The target is a KTSC domain-containing protein from Bacillota.

Target sequence: MNIVHLEPEEFVNQAFKTSSKITSRIYIVDGKAAVMVYLCQDKNNLYYMDRAQTTKEKQYEIDHMDFYELHAQLYRKIALDQKMREHIN

Starting nanobody, numbered sequentially along the chain: QVQLVETGGGLVQAGGSLRLSCAASGNIDRILIMGWFRQAPGKQRELVAAIFTNGLTYYADSVKGRFTISRDNTKGSVYLQMNSLKPEDTAVYYCAALGEGSGPNNGQYWGRGTQVTVSS

Co-folded model of the target and the binder:
Amino acid sequence: MNIVHLEPEEFVNQAFKTSSKITSRIYIVDGKAAVMVYLCQDKNNLYYMDRAQTTKEKQYEIDHMDFYELHAQLYRKIALDQKMREHIN
Amino acid sequence: QVQLVETGGGLVQAGGSLRLSCAASGNIDRILIMGWFRQAPGKQRELVAAIFTNGLTYYADSVKGRFTISRDNTKGSVYLQMNSLKPEDTAVYYCAALGEGSGPNNGQYWGRGTQVTVSS
């Protein structure tokens, strides 16, 4: 299953197309920044977007992280969670 | 379950303004995203604007600068202020919501729609 980062427009459109539920998770990045991630999926892909924060302070922290490093960490954390949820040896 | 009811549609001359309202009721605590879609006859439904619980907003390019989405978190109401309306904006406008959870609708909720007609 591919993990795909979407910008907000793409994510909203994708979420309304899929038959799967939208969910949210919180990941700690760099040991200190809490990033909220929305997720939806179709047959082949798990889509996510980040930066849907509940406070301006948390959004500011994420806005000041390097984009590529942020998404590399998020990708690894999402992939690990997905592997554990599949209940496969 | 969530119920969405749109109001504020109508007939307006080009260049005019309308304000659409969407009242949400039911189990609204888990709604993550609310927005507006529109569909003109014979065309696919398209996303117009969306607002997230943290206040992040999105607008389609065709309405950016003319439309403003806002939310009253205390009432669960969402609004679409539509300025500088064009005949091309003529459509049925639908309020929509995406919620976290396992409901019969996979967390998707739609209103019945409200007609907006922009005369030249």
């Amino acid at each position: 299953m591919n993990i795909v980062h979407l910008e907000p427009e793409e994510f909203v459109n994708q979420a309304f197309k899929t038959s799967s539920k939208i969910t949210s998770r919180i990941y700690i990045v760099d040991g200190k920044a809490a990033v909220m991630v929305y997720l939806c999926q179709d047959k082949n892909n798990l889509y996510y977007m980040d930066r849907a924060q509940t406070t301006k302070e948390k959004q500011y922290e994420i806005d000041h992280m390097d984009f590529y490093e942020l998404h590399a960490q998020l990708y690894r954390k999402i992939a690990l969670d997905q592997k554990m949820r599949e209940h496969i040896n | 379950q969530v119920q969405l009811v749109e109001t504020g549609g109508g007939l307006v001359q080009a260049g005019g303004s309308l304000r659409l309202s969407c009242a949400a009721s039911g189990n609204i605590d888990r709604i993550l995203i609310m927005g507006w879609f529109r569909q003109a006859p014979g065309k696919q439904r398209e996303l117009v604007a969306a607002i997230f619980t943290n206040g992040l907003t999105y607008y389609a390019d065709s309405v950016k600068g003319r439309f403003t989405i806002s939310r009253d978190n205390t009432k669960g109401s969402v609004y679409l202020q539509m300025n500088s309306l064009k005949p091309e904006d003529t459509a049925v406008y639908y309020c929509a919501a995406l919620g976290e959870g396992s409901g019969p609708n996979n967390g998707q909720y739609w209103g019945r729609g409200t007609q907006v007609t922009v005369s030249s």

All structures and binding effects described here are computational predictions, not laboratory measurements.

The first round changes G to S at position 101, in the nanobody's CDR3, and computed binding stays about the same. G101 only grazes target K21 and I22, and the serine only grazes K21. Binder L98 picks up a contact with target A15, but the new side chain itself finds little to do. The starting design remains the parent, the best design so far, on which each round builds.

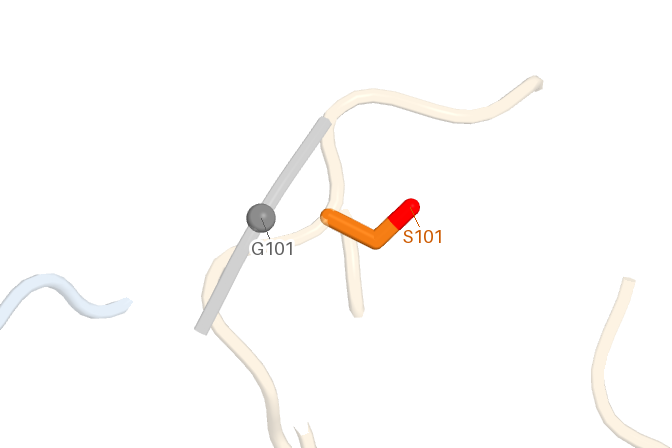
G to S at position 101, with no target residue near enough to draw; in the close-ups, old side chains are gray, new ones orange and target residues blue. The close-ups each come from a single predicted structure, whose polar contacts are dashed; a bond that most other predictions lack is treated as absent in the text.

Round 2 tries N to T at position 54, in CDR2, which is predicted to be harmless but no improvement. N54 lies loosely beside the target loop carrying R51, A52 and T54. The threonine rests against target R51 and T54 and hydrogen-bonds to the backbone of Q53. Closer contact brings no clear gain here, and the parent is kept.

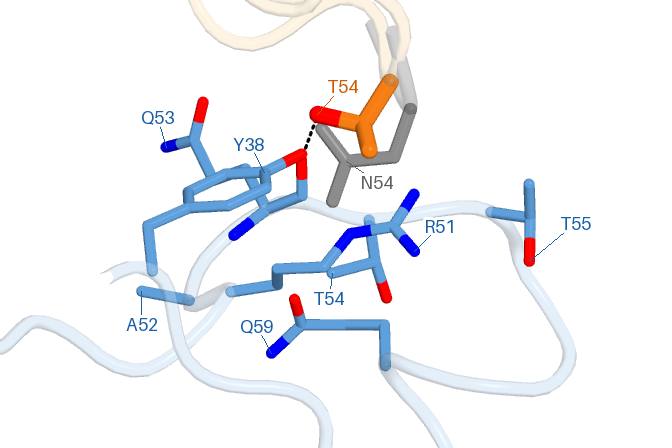
N to T at position 54, with target Y38 and the stretch from R51 to T55.

Round 3 combines F to Q at position 52, N to T at position 54 and E to K at position 100. The design ranks lower. The complex cannot be modelled with confidence, so only the old contacts offer clues. In CDR2, F52 lies against target Y38 and M49, a greasy surface that should suit a ring better than an amide. In CDR3, E100 touches target T23 and hydrogen-bonds to S24, and lysine reverses its charge. Since the threonine was tolerated alone, suspicion falls on the other two substitutions.

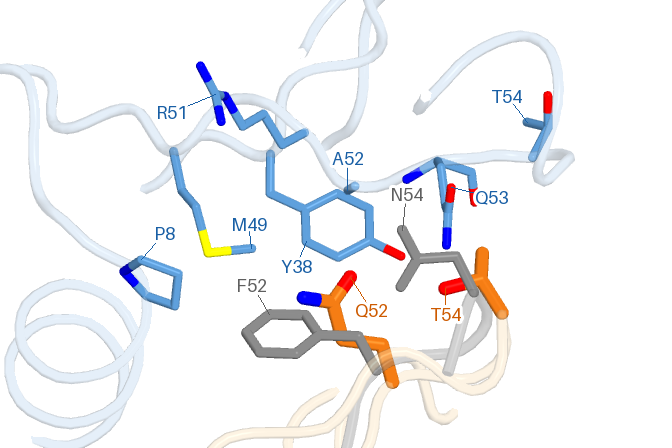
F to Q at position 52 and N to T at position 54, near target Y38, M49 and R51.

With T to S at position 53 in round 4, computed binding goes up. This CDR2 threonine hardly reaches target Y38, whereas the serine hydrogen-bonds to it. Neighboring binder N54 also engages Y38, through both backbone and side chain, and settles against target M36. Removing a methyl group may let the loop sit closer to the target's strands. That seems to outweigh losing the contact of binder I33 with target V12 and the bond from binder E100 to target S24. The S53 design becomes the parent.

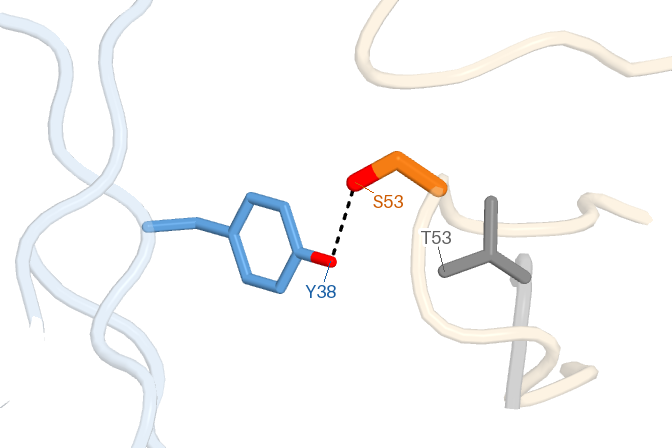
T to S at position 53, beside target Y38.

Round 5 changes L to D at position 32, in CDR1, and predicted affinity is far lower. The leucine covers target I22 and T23, while the aspartate just brushes I22. A short, charged side chain is a poor partner for isoleucine, and shielding it from water is costly. The loss also reaches CDR2, where S53 and the N54 backbone give up their bonds to target Y38 and N54 leaves target M36.

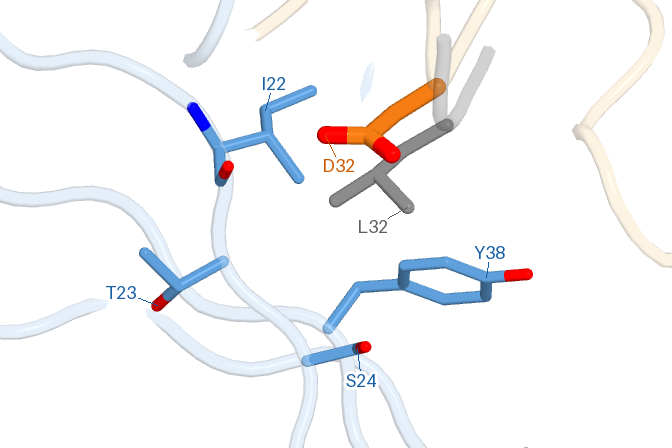
L to D at position 32, with target I22, T23, S24 and Y38.

Round 6 makes three substitutions: N to D at position 54, Y to F at position 58 and N to F at position 106. Together they are predicted to be harmful. D54 forms a salt bridge with target R51 but lacks the asparagine's contacts with M36, Y38 and A52, and binder S53 also lets go of Y38. In CDR2, F58 still touches target E9 but has no hydroxyl to bond with it. In CDR3, F106 trades a hydrogen bond to the target S19 backbone for contact with S20. The weakened hold on Y38 is a plausible cause, though no single substitution can be blamed.

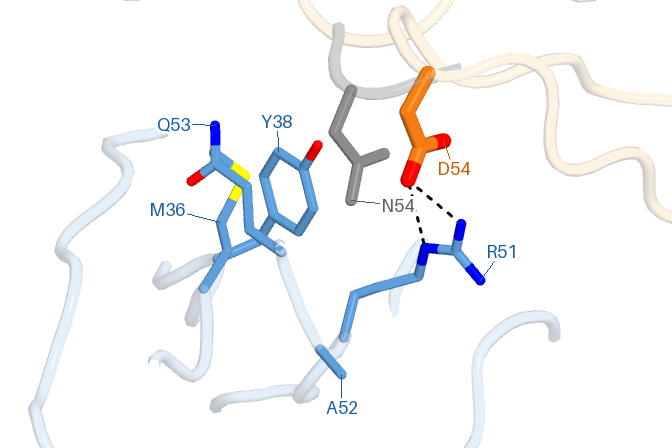
N to D at position 54, among target M36, Y38, R51, A52 and Q53.

Round 7 takes the same parent and changes N to D at position 54, L to Y at position 56 and Y to F at position 58. This combination ranks higher. D54 now makes the salt bridge with target R51 while keeping the M36 contact and both bonds to Y38, and it adds a bond to Q53. Where binder L56 reached only R51, the broader tyrosine spans target P8, M49 and R51. F58 again touches target E9 without a hydrogen bond.

Rounds 6 and 7 share D54 and F58, so their difference lies in adding Y56, leaving N106 alone, or both. All three substitutions pass into the new parent.

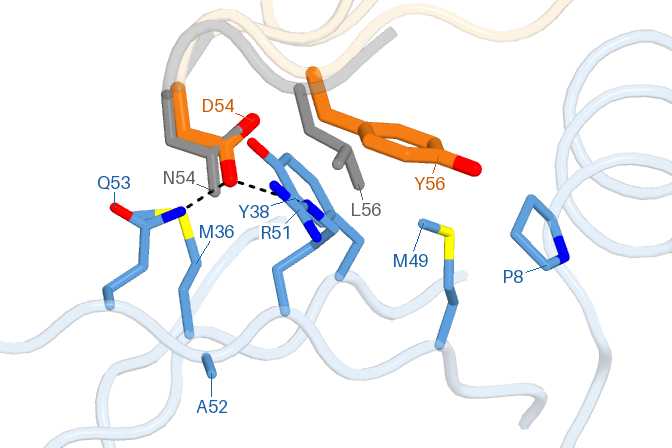
N to D at position 54 and L to Y at position 56, with target P8, M36, Y38, M49 and R51.

In round 8, the substitutions are I to T at position 33, L to V at position 98 and Q to N at position 108. Computed binding goes down sharply. In CDR1, T33 keeps target I22 but exchanges F11 for F16. In CDR3, V98 touches only target F16, where leucine also reached A15 and I22. N108 retains the bond to the F16 backbone but leans toward target S19. The whole nanobody shifts, separating binder A50 from target V12 and binder F52 from target M49. Shortening three side chains around one hydrophobic patch may remove too much support at once.

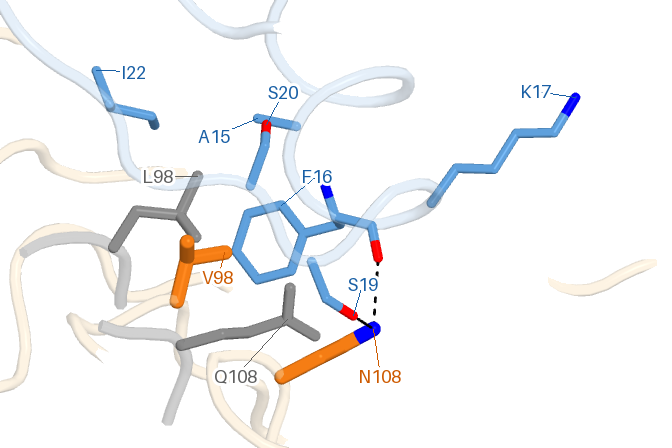
L to V at position 98 and Q to N at position 108, near target A15, F16, S19 and I22.

Round 9 tests I to T at position 33 alone, and predicted affinity is lower. The isoleucine bridges target F11 on the helix and I22 on a strand, while the threonine meets only F16. New contacts from binder F52 to target F11 and binder D54 to target Y38 do not make up for it. This site appears to favor the larger, fully nonpolar side chain, which may explain part of the drop in round 8.

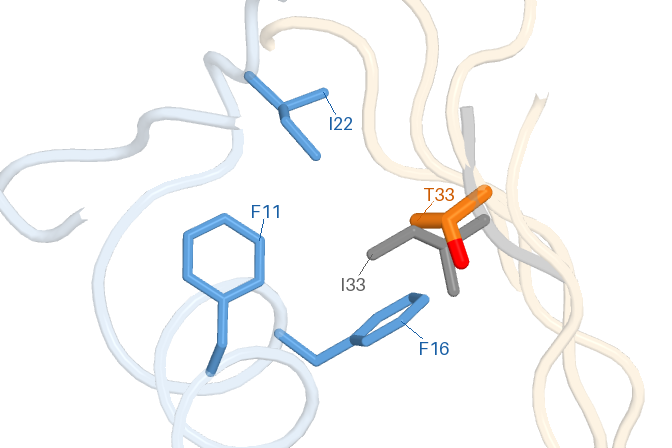
I to T at position 33, with target F11, F16 and I22.

Round 10 brings Y to F at position 56, F to Q at position 58 and G to D at position 101. The design ranks level with the parent, which stays in place. F56 preserves the contacts with target P8, M49 and R51, suggesting that the ring matters more than the hydroxyl. Q58 lies against target P8 and E9, and position 101 has no lasting target contact before or after. Binder D61 comes near the like-charged target E9, so small gains and losses could be cancelling.

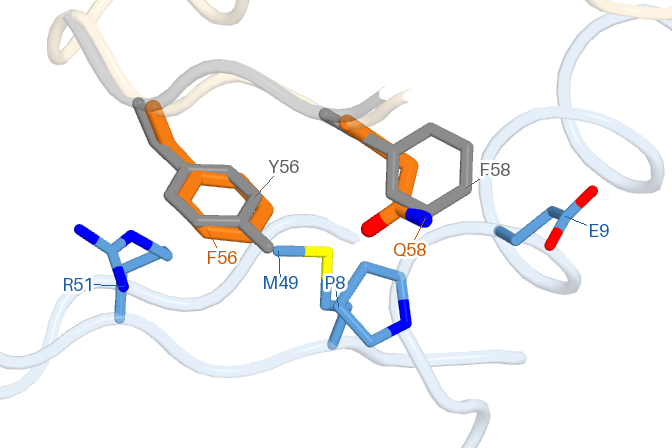
Y to F at position 56 and F to Q at position 58, beside target P8, E9, M49 and R51.

Changing F to R at position 52 in round 11 is predicted to be very harmful. In the parent, the phenylalanine nestles among target V12, Y38 and M49. With arginine, no reliable bound arrangement emerges. Placing a charge in this nonpolar site, near the positive target R51, is a likely reason, in keeping with the suspicion about glutamine in round 3.

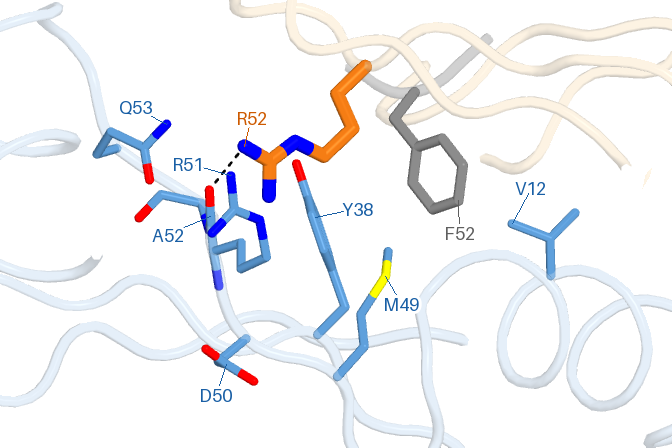
F to R at position 52, with target V12, Y38, M49 and R51.

Round 12 changes Y to L at position 56, E to P at position 100 and N to D at position 106, and the result ranks far lower. Back at leucine, position 56 keeps target R51 but loses P8 and M49. Proline cannot replace the glutamate's hydrogen bond to target T23, and it may reshape CDR3, since binder L98 loses target I22. Position 106 makes only glancing contact either way. With both loops weakened, the cost cannot be divided between them.

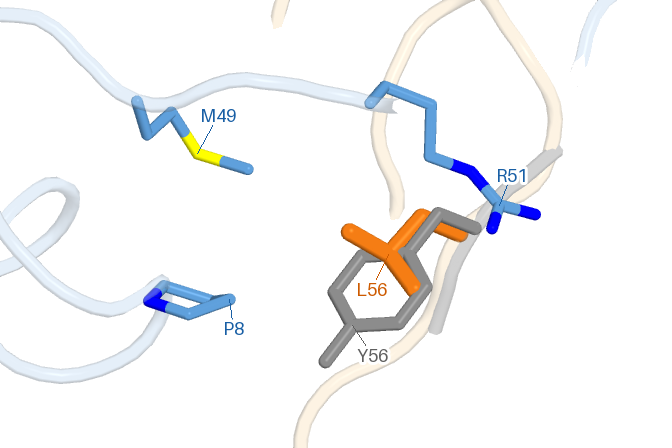
Y to L at position 56, with target P8, M49 and R51.

In round 13, A to L at position 96 sends computed binding far down. The small alanine, at the base of CDR3, sits against target F16, yet the larger leucine holds no stable target contact. Binder A50, Y56 and L98 lose target V12, M49 and A15 respectively, although I33 and Q108 each gain a contact. There is probably too little room beside F16, so extra bulk unsettles the fit.

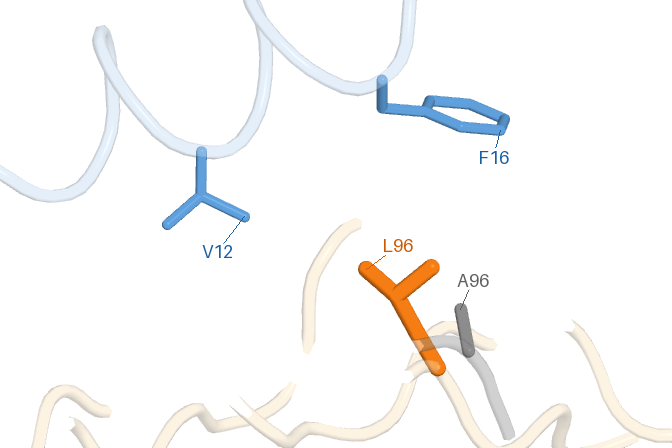
A to L at position 96, near target V12 and F16.

Round 14 combines I to T at position 33, F to L at position 52 and Y to M at position 56. Predicted affinity is lower than the parent's. T33 touches target V12 instead of F11 and I22. L52 leaves target V12, Y38 and M49 for R51, and M56 keeps P8 and R51 but misses M49. Other contacts rearrange, with binder L47 and A50 both losing V12. The flexible replacements do not reproduce the rings' contacts, but T33 was unfavorable alone, so their own cost is uncertain.

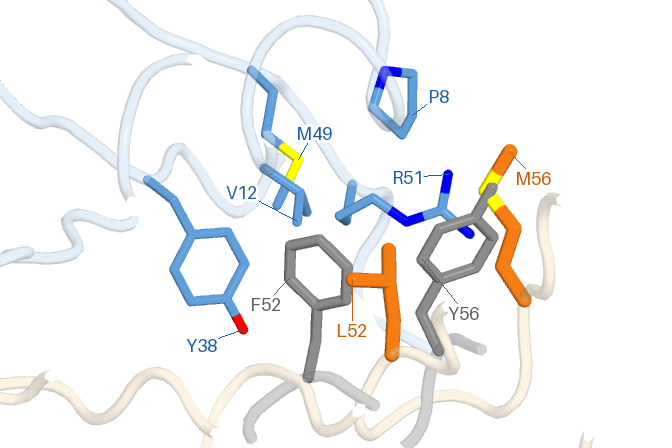
F to L at position 52 and Y to M at position 56, with target P8, V12, Y38, M49 and R51.

Round 15 substitutes A to K at position 50, in CDR2, and the design ranks much lower. The alanine fits against V12 on the target helix, whereas the lysine variant yields no trustworthy model of the complex. Target E9 is nearby and might seem a good partner, but a long, charged side chain probably cannot fit this close, nonpolar contact.

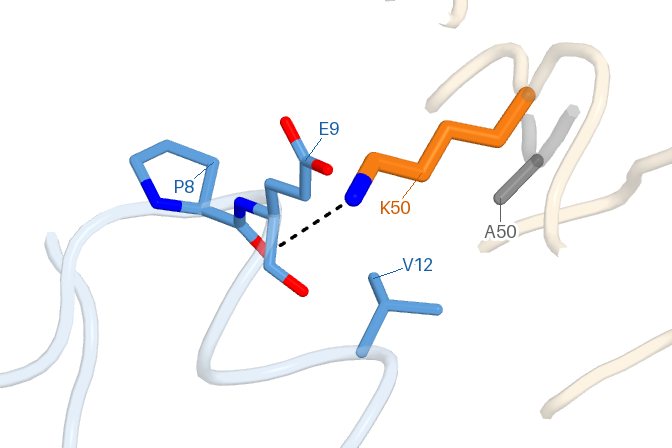
A to K at position 50, beside target P8, E9 and V12.

Round 16 changes L to D at position 32, F to M at position 52 and E to S at position 100. The set is predicted to be strongly harmful. D32 touches target I22 and bonds to its backbone, but loses T23 and Y38. M52 keeps target Y38 and trades V12 and M49 for F11, while S100 gives up the bond to target T23. As in round 5, binder S53 releases target Y38 and position 54 leaves M36, hinting that L32 helps hold CDR2 in place.

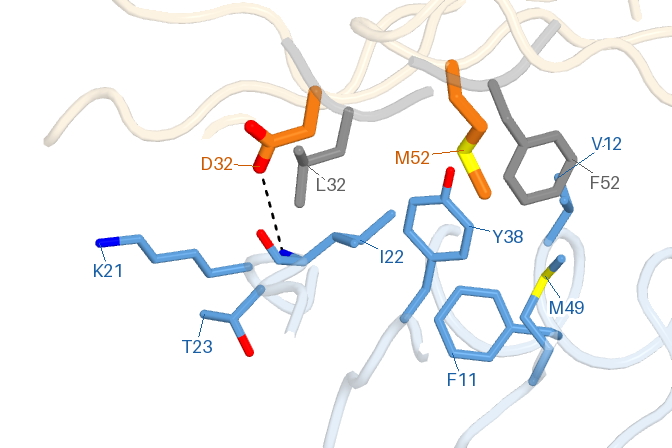
L to D at position 32 and F to M at position 52, near target F11, V12, I22, T23, Y38 and M49.

Round 17 introduces S to M at position 53, Y to I at position 56 and N to T at position 106. Computed binding goes down steeply. Methionine lacks the serine's hydroxyl and only skims target Y38, and the binder D54 backbone loses its bond to Y38 too. I56, like leucine before it, reaches only target R51. Position 106 remains peripheral, so the two CDR2 substitutions are the likelier causes.

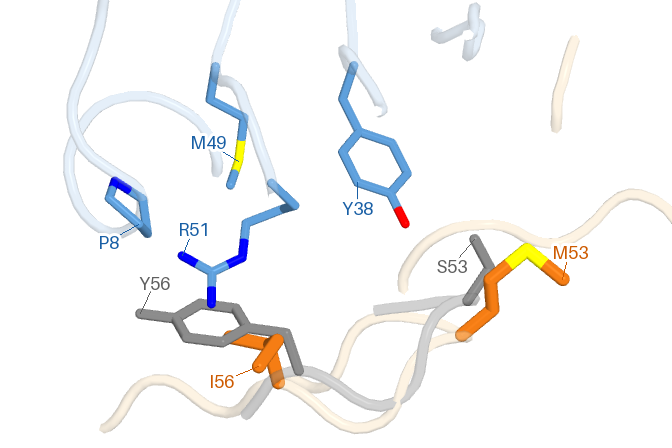
S to M at position 53 and Y to I at position 56, with target P8, Y38, M49 and R51.

Round 18 makes L to V at position 98 on its own, and it is predicted to be helpful. The valine gives up target A15 but holds F16 and I22, and binder Q108 loses its bond to the F16 backbone. In return, binder I33 gains target F16, the S53 backbone bonds to target Y38, and D54 presses against Y38. A slightly smaller hydrophobic residue may let the neighboring loops settle closer. The same valine appeared in round 8 alongside T33 and N108, which shows how a combination can hide a useful substitution. V98 is kept.

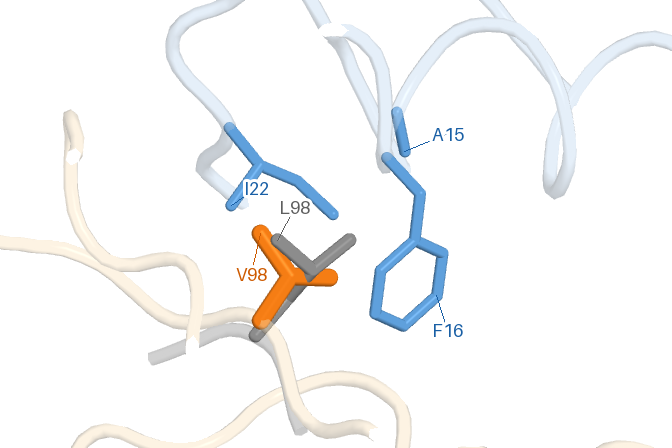
L to V at position 98, with target A15, F16 and I22.

The round 18 design is the best overall and ranks far higher than the start, with a confidently predicted interface. It carries S53, D54, Y56, F58 and V98.

Final sequence: QVQLVETGGGLVQAGGSLRLSCAASGNIDRILIMGWFRQAPGKQRELVAAIFSDGYTFYADSVKGRFTISRDNTKGSVYLQMNSLKPEDTAVYYCAAVGEGSGPNNGQYWGRGTQVTVSS

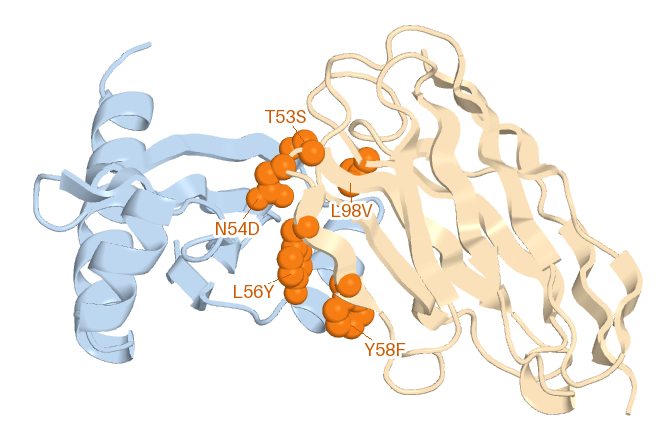
The final complex, with the target pale blue, the nanobody pale orange and the side chains that differ from the start as orange spheres.

Against this target, the predictions favor closely fitted hydrophobic side chains over the helix and adjoining strands. Target F16 is surrounded by binder I33, A96, V98 and Q108, together with framework F37 and W110. Target V12 meets binder L47, A50 and F52, and target I22 meets L32, I33 and V98. Size matters here: alanine is favored at positions 50 and 96, valine over leucine at 98, and isoleucine over threonine at 33.

Around target Y38, M49 and R51, the predictions favor aromatic rings at binder positions 52 and 56 and a small hydrogen-bonding serine at 53. Aspartate at 54 suits R51 in designs that also keep the bonds to Y38. Binder E100 supplies a hydrogen bond to target T23, though it was never changed alone, and positions 58 and 101 look more permissive. The changes to avoid are charges at positions 32, 50 and 52, extra bulk at 96, and substitutions that cost CDR2 its hydrogen bonds to target Y38.